# Substitutions in a nanobody against a DUF1330 protein

The nanobody covered a mixed surface on its target, a DUF1330 domain-containing protein from Pseudomonadota. Helices supplied a largely nonpolar patch, while a neighbouring strand and loop presented positively charged arginines.

Target sequence: MVAYVVVMRERSKDLSHVANYISKAQEASSRHAMTIRALRGRHEVVEGAPVETVTILEFPTYEEAQAWYHDPAYQEALQDRQKAGEYHAVIVEGV

Starting nanobody: ELQLVESGGGLVQAGGSLTVSCAASGFTFSDYDMGWSRQAPGKERELVAYILNEGVTAYEDTVKGRFTISRDNAKNTLYLQMNSLKPEDTAMYYCARRDGAFFTYSYWGQGTQVTVSG

The predicted pose of the binder on its target:
């Protein structure tokens, strides 16, 4: 069953680090099957705390989403994302 | 149909300035991260600047401080303003749209030639 990773930026800090994150994350992600379903597109917070951006990634399986997130190369890139802002990210299995 | 059409290239003396532009059609421009790549003769294409759909920009070190990428979402147009040009900046400049996870640029136009003399 497909799985999704929903990544929301709750607050920006130093967005100059986003470029470094994206560069490293591409290298790490090239080994994983991933489809972008939403990329910081138009959104509306209809309930709960504000979020600045929403990204939705799709993987062929829940285990592949986990393998991507826990890949040491991706974890290195994640350090730059965490300098860029505060995020909430969830892996969820689809139907 | 998705199209990216670059224009504004030309011959310029070293130290000069030039702006190239890219007209986009066939997709919702404001939803996509965009970039400028360049390819000099005998070299690999290199991404020199990009701009996220939210406006955050990044630059390759050799152009930082001299080049400015910008976008006008209302006109579906991407820009690269190039100042303090050097002969090393001579290349075909390509506009690209990012389609894949993070950095996979999947479509380029035919390019616009920038030649820096002197």
């Amino acid at each position: 069953m497909v799985a999704y990773v929903v990544v929301m930026r709750e607050r920006s800090k130093d967005l100059s680090h986003v470029a470094n994150y994206i560069s490293k994350a591409q290298e790490a992600s090239s080994r994983h099957a991933m489809t972008i379903r939403a990329l910081r597109g138009r959104h509306e917070v209809v309930e709960g705390a504000p979020v600045e951006t929403v990204t939705i990634l799709e993987f062929p399986t829940y285990e592949e989403a986990q393998a991507w997130y826990h890949d040491p190369a991706y974890q290195e890139a994640l350090q730059d994302r965490q300098k860029a802002g505060e995020y909430h990210a969830v892996i969820v299995e689809g139907v | 149909e998705l199209q990216l059409v670059e224009s504004g290239g030309g011959l310029v003396q070293a130290g000069g300035s030039l702006t190239v532009s890219c007209a986009a059609s066939g997709f919702t421009f404001s939803d996509y991260d965009m970039g400028w790549s360049r390819q000099a003769p005998g070299k690999e294409r290199e991404l020199v600047a990009y701009i996220l759909n939210e406006g955050v920009t990044a630059y390759e070190d050799t152009v930082k401080g001299r080049f400015t990428i910008s976008r006008d979402n209302a006109k579906n147009t991407l820009y690269l303003q190039m100042n303090s040009l050097k002969p090393e900046d001579t290349a075909m400049y390509y506009c690209a749209r990012r389609d894949g996870a993070f950095f996979t640029y999947s479509y380029w136009g035919q390019g616009t030639q920038v030649t820096v003399s002197g």

All structures and outcomes described here were predicted computationally, and although plausible, none was verified by experiment. Residues are numbered sequentially along each chain, not by an antibody scheme.

In the starting complex, binder Asp33 in CDR1 and Leu52, Asn53 and Glu54 in CDR2 gathered around target Arg40. In CDR3, Phe102 lay against target Ala25, Gln26, Ser29 and Met34. Each trial was made from, and compared with, the best design so far, called the template.

## Trial 1: Phe103Trp

Phe103Trp left the prediction essentially unchanged and was not kept. This CDR3 phenylalanine had only grazed target Gln26, and the larger tryptophan did no more. Binder Ala101 and Phe102 lost their packing against target Met34, at no evident net cost.

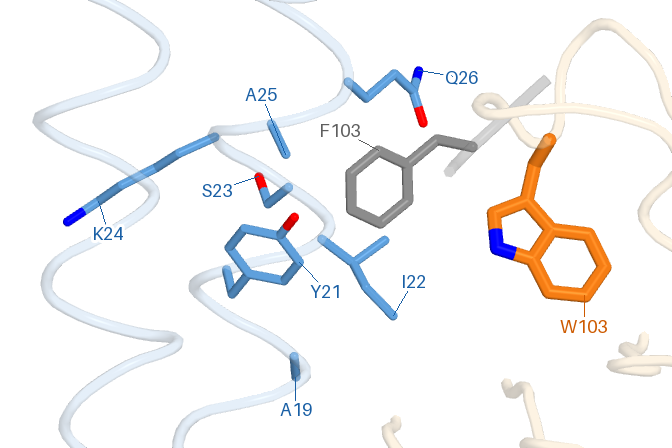
Phe103Trp near target Ile22, Ala25 and Gln26, with the old side chain in gray, the new one in orange and target residues in blue. Dashes in these pictures mark polar contacts in a single prediction; the discussion ignores those that don't recur across predictions.

## Trial 2: Asp33Ser + Phe102His

Asp33Ser + Phe102His came out behind in the prediction, and the template stood. Binder Asp33 had formed a salt bridge with target Arg40, and Phe102 had covered part of the helical patch. The variant could not be placed reliably, so its contacts were unknown. Loss of the negative charge, a more polar ring, or both could have been responsible.

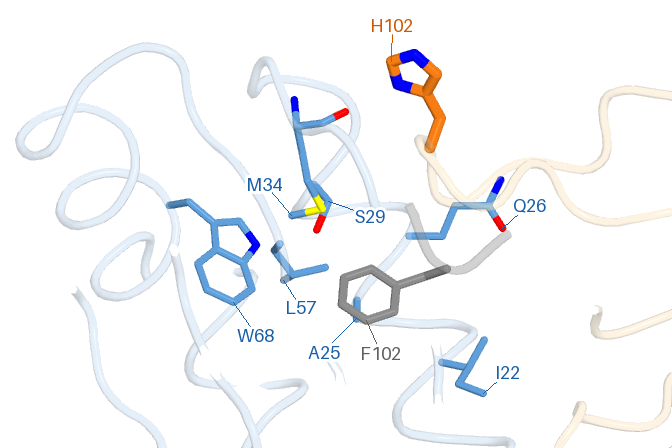
Phe102His, with the variant laid onto the earlier design's pose, near target Ala25, Gln26, Ser29 and Met34.

## Trial 3: Leu52Tyr

Leu52Tyr finished about level with the template and was set aside. The tyrosine kept leucine's contacts with target Ile22 and Arg40 and also reached Val18. Nearby, binder Tyr50 gained packing against target Ile22, and binder Val56 against target Val18. However, binder Glu54 lost its salt bridge and packing with target Arg40, which may have offset the added nonpolar contact.

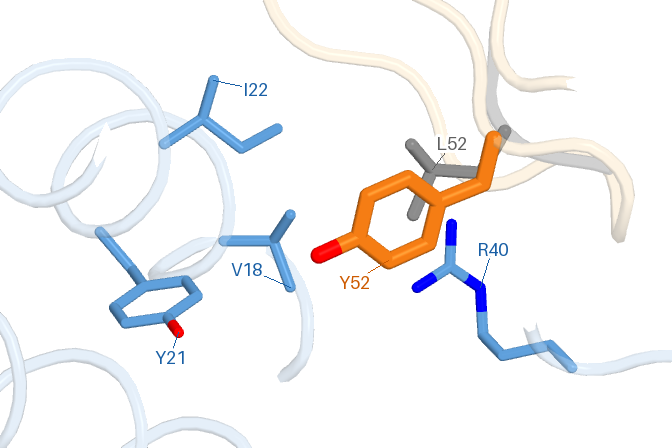
Leu52Tyr among target Val18, Tyr21, Ile22 and Arg40.

## Trial 4: Asn53Glu + Glu54Asp

The pair Asn53Glu + Glu54Asp was predicted to destabilize the complex and was dropped. Binder Asn53 had hydrogen-bonded to target Arg40 and to the backbone of Leu39 and Arg40, while binder Glu54 formed salt bridges with target Arg9 and Arg40. No dependable binding geometry emerged for the variant. Glutamate lacks asparagine's hydrogen-bond donor and aspartate has a shorter reach than glutamate, so fit may have mattered more than extra negative charge.

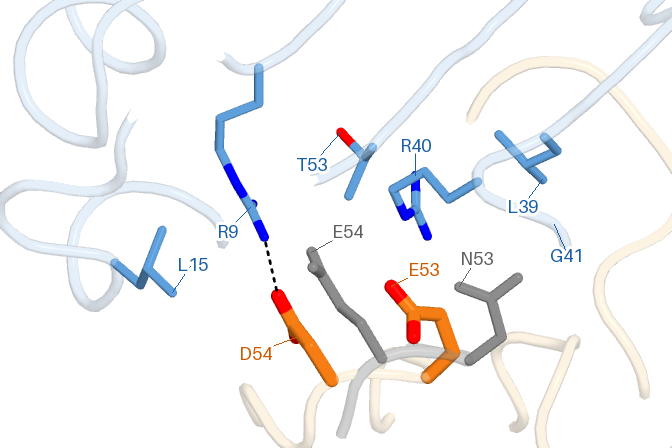
Asn53Glu + Glu54Asp beside target Arg9, Leu39, Arg40 and Gly41.

## Trial 5: Val56Ile + Thr104Gln

With Val56Ile + Thr104Gln, the design came out ahead in the prediction and became the template. In CDR2, Val56 had rested on target Leu15, and the longer isoleucine reached Val18 as well. Binder Tyr50 also gained contact with target Ile22. In CDR3, Thr104 had brushed target Gln26, whereas glutamine found no lasting partner. Fuller hydrophobic packing was a plausible cause, but neither substitution was tested alone.

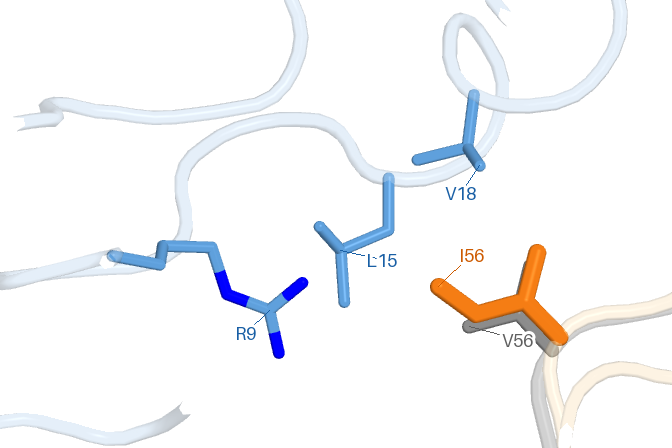
Val56Ile next to target Arg9, Leu15 and Val18.

## Trial 6: Phe29Val

Phe29Val was predicted to stabilize the complex and was carried forward. Neither the old nor the new side chain at this CDR1 position made a consistent contact with the target, so the contacts did not explain the gain. An indirect effect on the shape of the loop was possible.

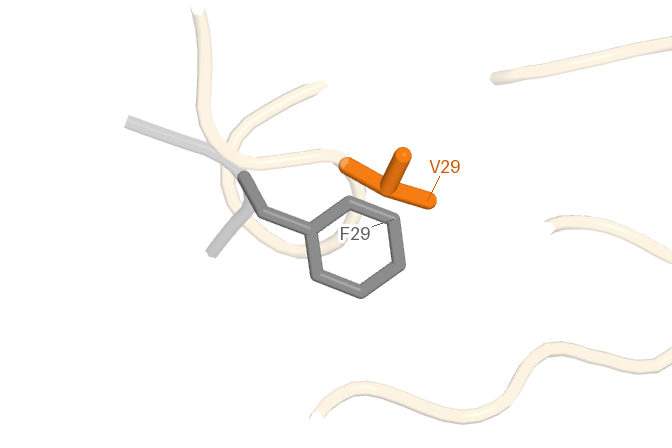
Phe29Val in the binder, with no target residue close enough to be drawn.

## Trial 7: Asn53Ser + Phe102Ile

Asn53Ser + Phe102Ile fell far behind in the prediction and was discarded. In this template, binder Asn53 hydrogen-bonded to target Arg40 and the Leu39 backbone, while binder Phe102 only skimmed target Ser29 and Met34. The variant's position on the target was uncertain. Serine may have been too short for those hydrogen bonds, and branched isoleucine may have been a poor substitute for a flat ring.

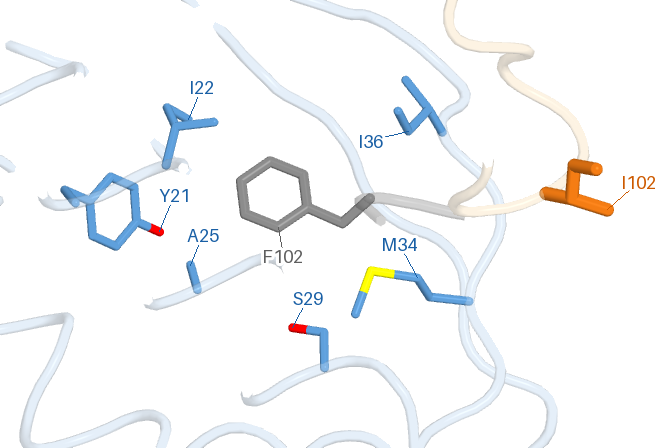
Phe102Ile, with the variant laid onto the earlier design's pose, near target Tyr21, Ile22, Ser29 and Met34.

## Trial 8: Thr57Lys

Thr57Lys made no appreciable difference to the prediction, so threonine stayed. This CDR2 residue had no regular partner on the target, and lysine made only glancing contact with target Ala19, whose methyl group offers nothing to a positive charge.

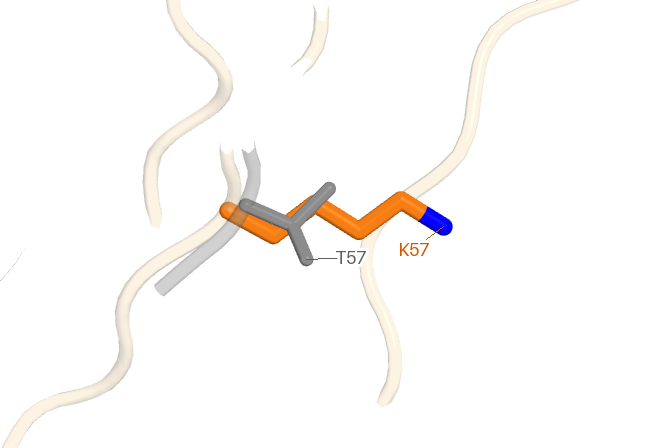
Thr57Lys, with no target residue near enough to be shown.

## Trial 9: Asn53Phe

A large destabilization was predicted for Asn53Phe, and it was rejected. The variant had no trustworthy placement, but a phenyl ring cannot reproduce asparagine's hydrogen bonds to target Arg40 and the Leu39 backbone. Because this substitution came alone, it pointed directly to binder position 53, probably through lost hydrogen bonding, excess bulk or both.

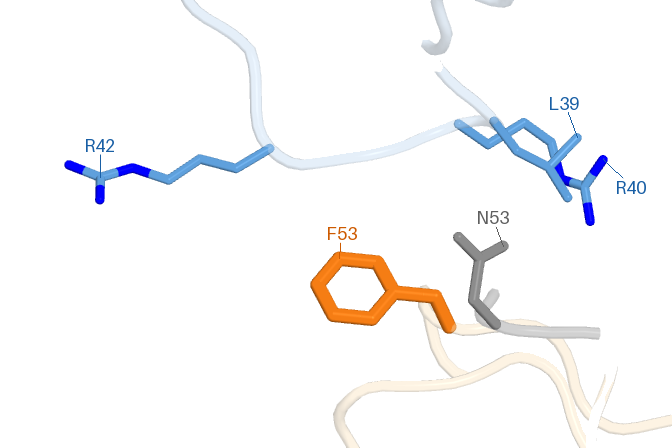
Asn53Phe beside target Leu39, Arg40 and Arg42.

## Trial 10: Asp33Met

Asp33Met came out far behind in the prediction, leaving the template as it was. Neutral methionine cannot replace aspartate's salt bridge to target Arg40, and the variant could not be positioned with any certainty. The result suggested that this charge pair helped anchor the nanobody, consistent with the trial that included Asp33Ser.

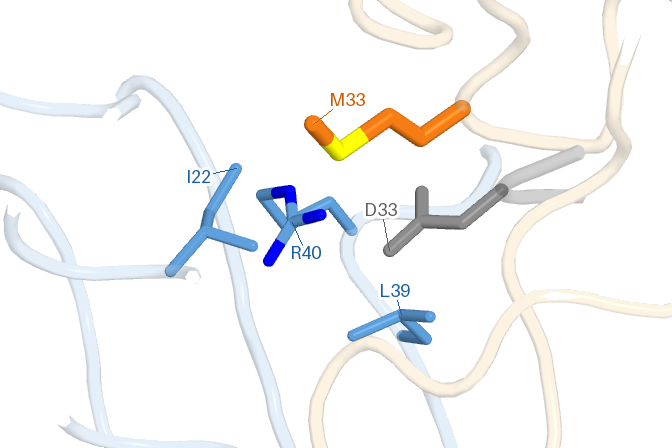
Asp33Met near target Ile22, Leu39 and Arg40.

## Trial 11: Arg98Leu

Arg98Leu was predicted to stabilize the complex greatly, and the variant became the template. In CDR3, Arg98 had hydrogen-bonded to target Gln26, whereas leucine made no persistent target contact. The gains lay elsewhere: binder Phe102 packed against target Gln26 and Ser29, and its backbone hydrogen-bonded to Gln26. Binder Tyr50 lost its hydrogen bond to the backbone of target Ala19, binder Ala58 its packing on that residue, and binder Gly100 its backbone hydrogen bond with target Ile36.

Removing the arginine may have freed target Gln26 and let CDR3 settle against the helix. Relief of charge repulsion was also possible, since binder Arg98 had sat near target Arg40 in the starting complex.

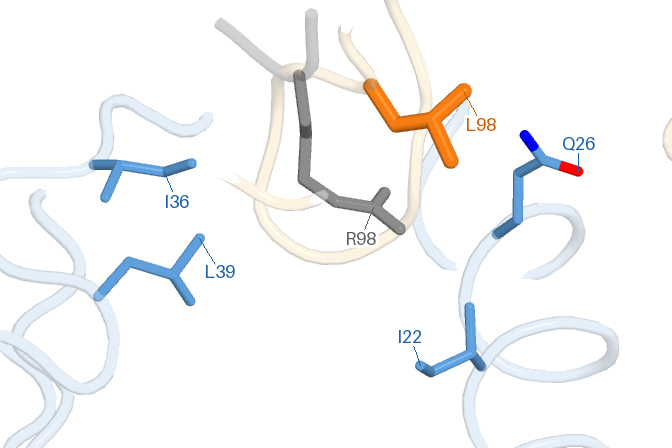
Arg98Leu with target Ile22, Gln26, Ile36 and Leu39.

## Trial 12: Phe102Thr + Gln104Arg

Phe102Thr + Gln104Arg put the design far behind in the prediction and was not retained. Binder Phe102 had by now nestled among target Tyr21, Ile22, Ala25, Gln26, Ser29, Met34 and Trp68, and threonine held none of these contacts. Binder residue 104 touched the target only lightly in either form. Binder Asn53 also lost packing on target Arg40, and new packing by binder Ala58 and Phe103 did not compensate. Loss of the ring was the likelier cause, although the added positive charge could have contributed.

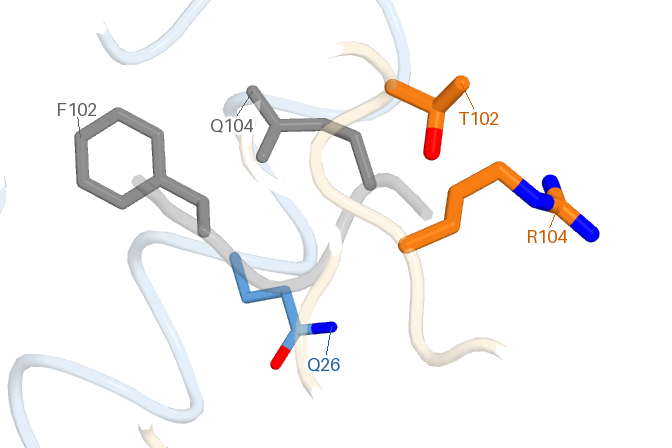
Phe102Thr + Gln104Arg near target Gln26, with the old binder laid onto the new pose.

## Trial 13: Ile56Val + Phe103Leu

Together, Ile56Val + Phe103Leu were predicted to destabilize the complex severely, and neither was kept. Valine still packed against target Leu15, and leucine against target Ile22. However, the backbones of binder residues 102 and 103 no longer hydrogen-bonded to target Gln26. The Phe103 ring may have held CDR3 in shape for those bonds, though its effect could not be separated from that of Ile56Val.

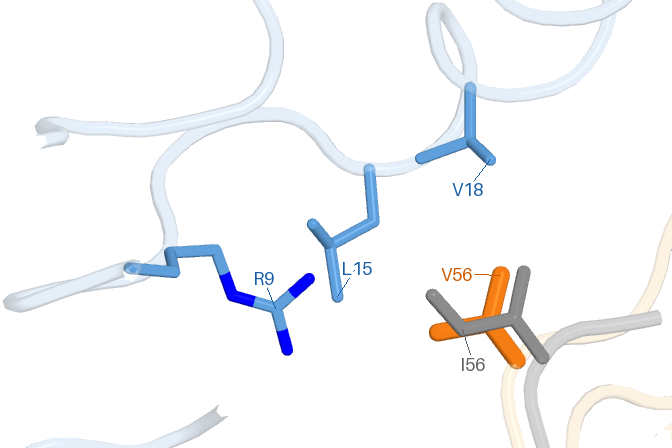
Ile56Val next to target Arg9, Leu15 and Val18.

## Trial 14: Thr57Ile

The prediction was about the same with Thr57Ile, and the template was retained. Neither threonine nor isoleucine engaged the target consistently. Taken with Thr57Lys, this suggested a tolerant position that contributed little to the interface.

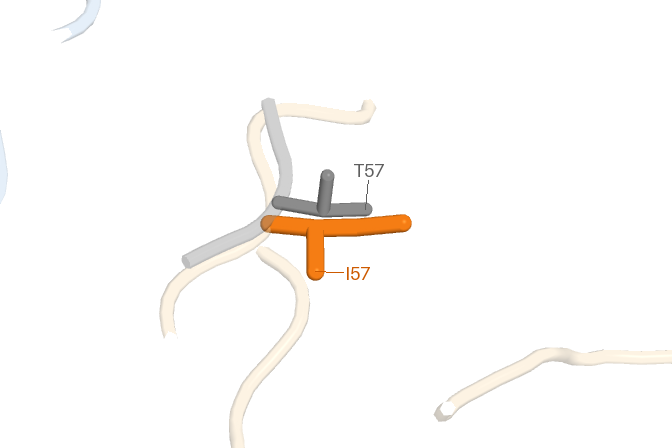
Thr57Ile, with no target residue close enough to appear.

## Trial 15: Asp33Glu + Asn53Asp

Asp33Glu + Asn53Asp came out behind by a wide margin in the prediction and was dropped. Both original residues had bonded to target Arg40, and no reliable arrangement was found for the variant. Glutamate keeps the charge at binder position 33 but lengthens the side chain, while aspartate keeps the shape at 53 but loses the amide donor. Either seemingly conservative change could have disrupted a closely fitted polar network.

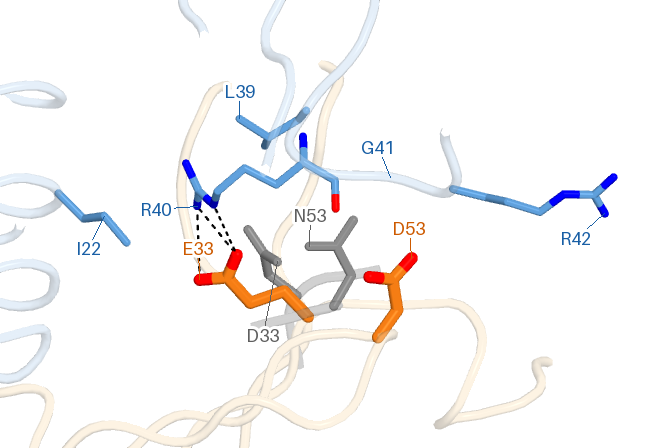
Asp33Glu + Asn53Asp around target Leu39, Arg40 and Gly41.

## Trial 16: Ile56Val + Phe102Tyr

For Ile56Val + Phe102Tyr, the prediction was a much less stable complex, so the template stood. Valine maintained contact with target Leu15, but tyrosine merely brushed target Gln26, Ser29 and Met34, where phenylalanine had been well seated. Binder Phe103 lost its backbone hydrogen bond to target Gln26, while binder Ala58 regained packing on target Ala19. The largely nonpolar pocket may not have accommodated a hydroxyl group. Still, Ile56Val was shared with trial 13 and could have contributed to both losses.

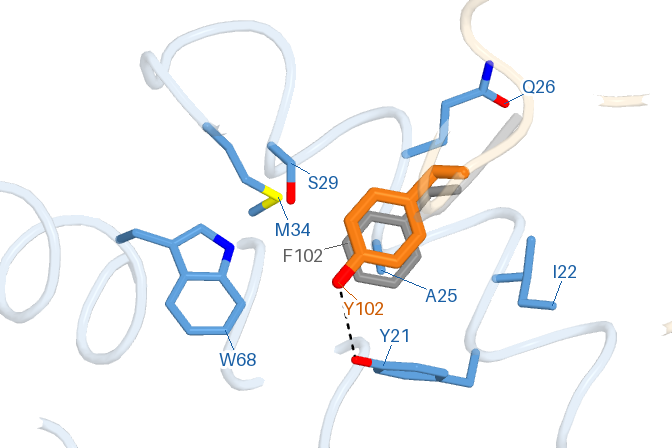
Phe102Tyr with target Tyr21, Gln26, Ser29, Met34 and Trp68.

## Trial 17: Leu52Gln

Leu52Gln ended far behind in the prediction and was not adopted. Glutamine kept leucine's contact with target Arg40 but lost Ile22, and the nanobody shifted. Binder Phe102 came away from target Tyr21 and Ala25, and binder Asn53 stopped packing on target Arg40. New contacts from binder Ala58, Gly100 and Phe103 did not make up for this. Since tyrosine had been tolerated in an earlier template, position 52 appeared to need a nonpolar surface against target Ile22.

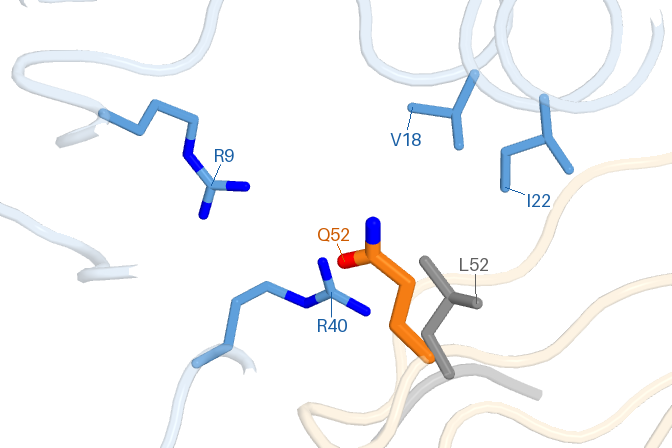
Leu52Gln among target Arg9, Val18, Ile22 and Arg40.

## The resulting design

The best design was the template from trial 11, carrying Phe29Val + Val56Ile + Arg98Leu + Thr104Gln. It came out far ahead of the starting nanobody in the prediction, with a confidently modelled interface.

Final sequence: ELQLVESGGGLVQAGGSLTVSCAASGFTVSDYDMGWSRQAPGKERELVAYILNEGITAYEDTVKGRFTISRDNAKNTLYLQMNSLKPEDTAMYYCARLDGAFFQYSYWGQGTQVTVSG

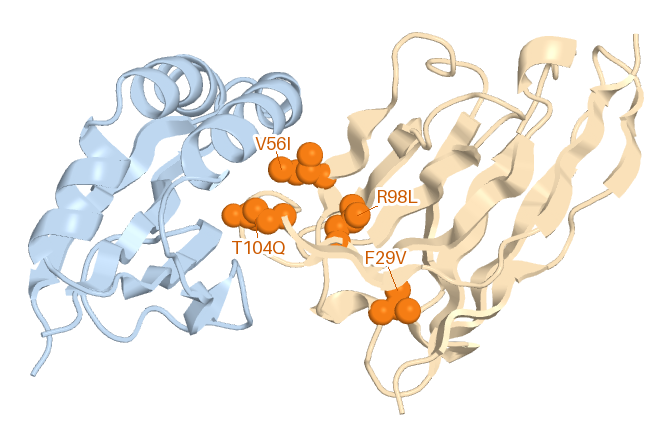
The whole final complex, with the target in pale blue, the binder in pale orange and the side chains that differ from the start as orange spheres.

## What this target wants from a binder

The predictions favored a precise polar fit around target Arg40. This meant aspartate at binder position 33 for the salt bridge, asparagine at 53 for hydrogen bonds to Arg40 and the nearby backbone, and glutamate at 54 to reach both target Arg9 and Arg40. Single substitutions supported the roles of 33 and 53, whereas 54 was changed only in a pair.

On the helical patch, they favored hydrophobic side chains: leucine at binder position 52 against target Ile22, isoleucine at 56 against target Leu15, and phenylalanine at 102 in the pocket that included target Tyr21, Met34 and Trp68. Binder Phe103 lay on target Ile22, and the CDR3 backbone hydrogen-bonded to target Gln26. The preferences at 56, 102 and 103 rested on paired substitutions. Binder Leu98 and, less strongly, Val29 were favored without lasting target contacts of their own.

The predictions argued against arginine at binder position 98, a polar side chain such as glutamine at 52, and changes to charge, length or hydrogen bonding at 33 and 53. Every variant that replaced Phe102 also fell behind, while tryptophan at 103 and the substitutions at 57 brought no predicted benefit.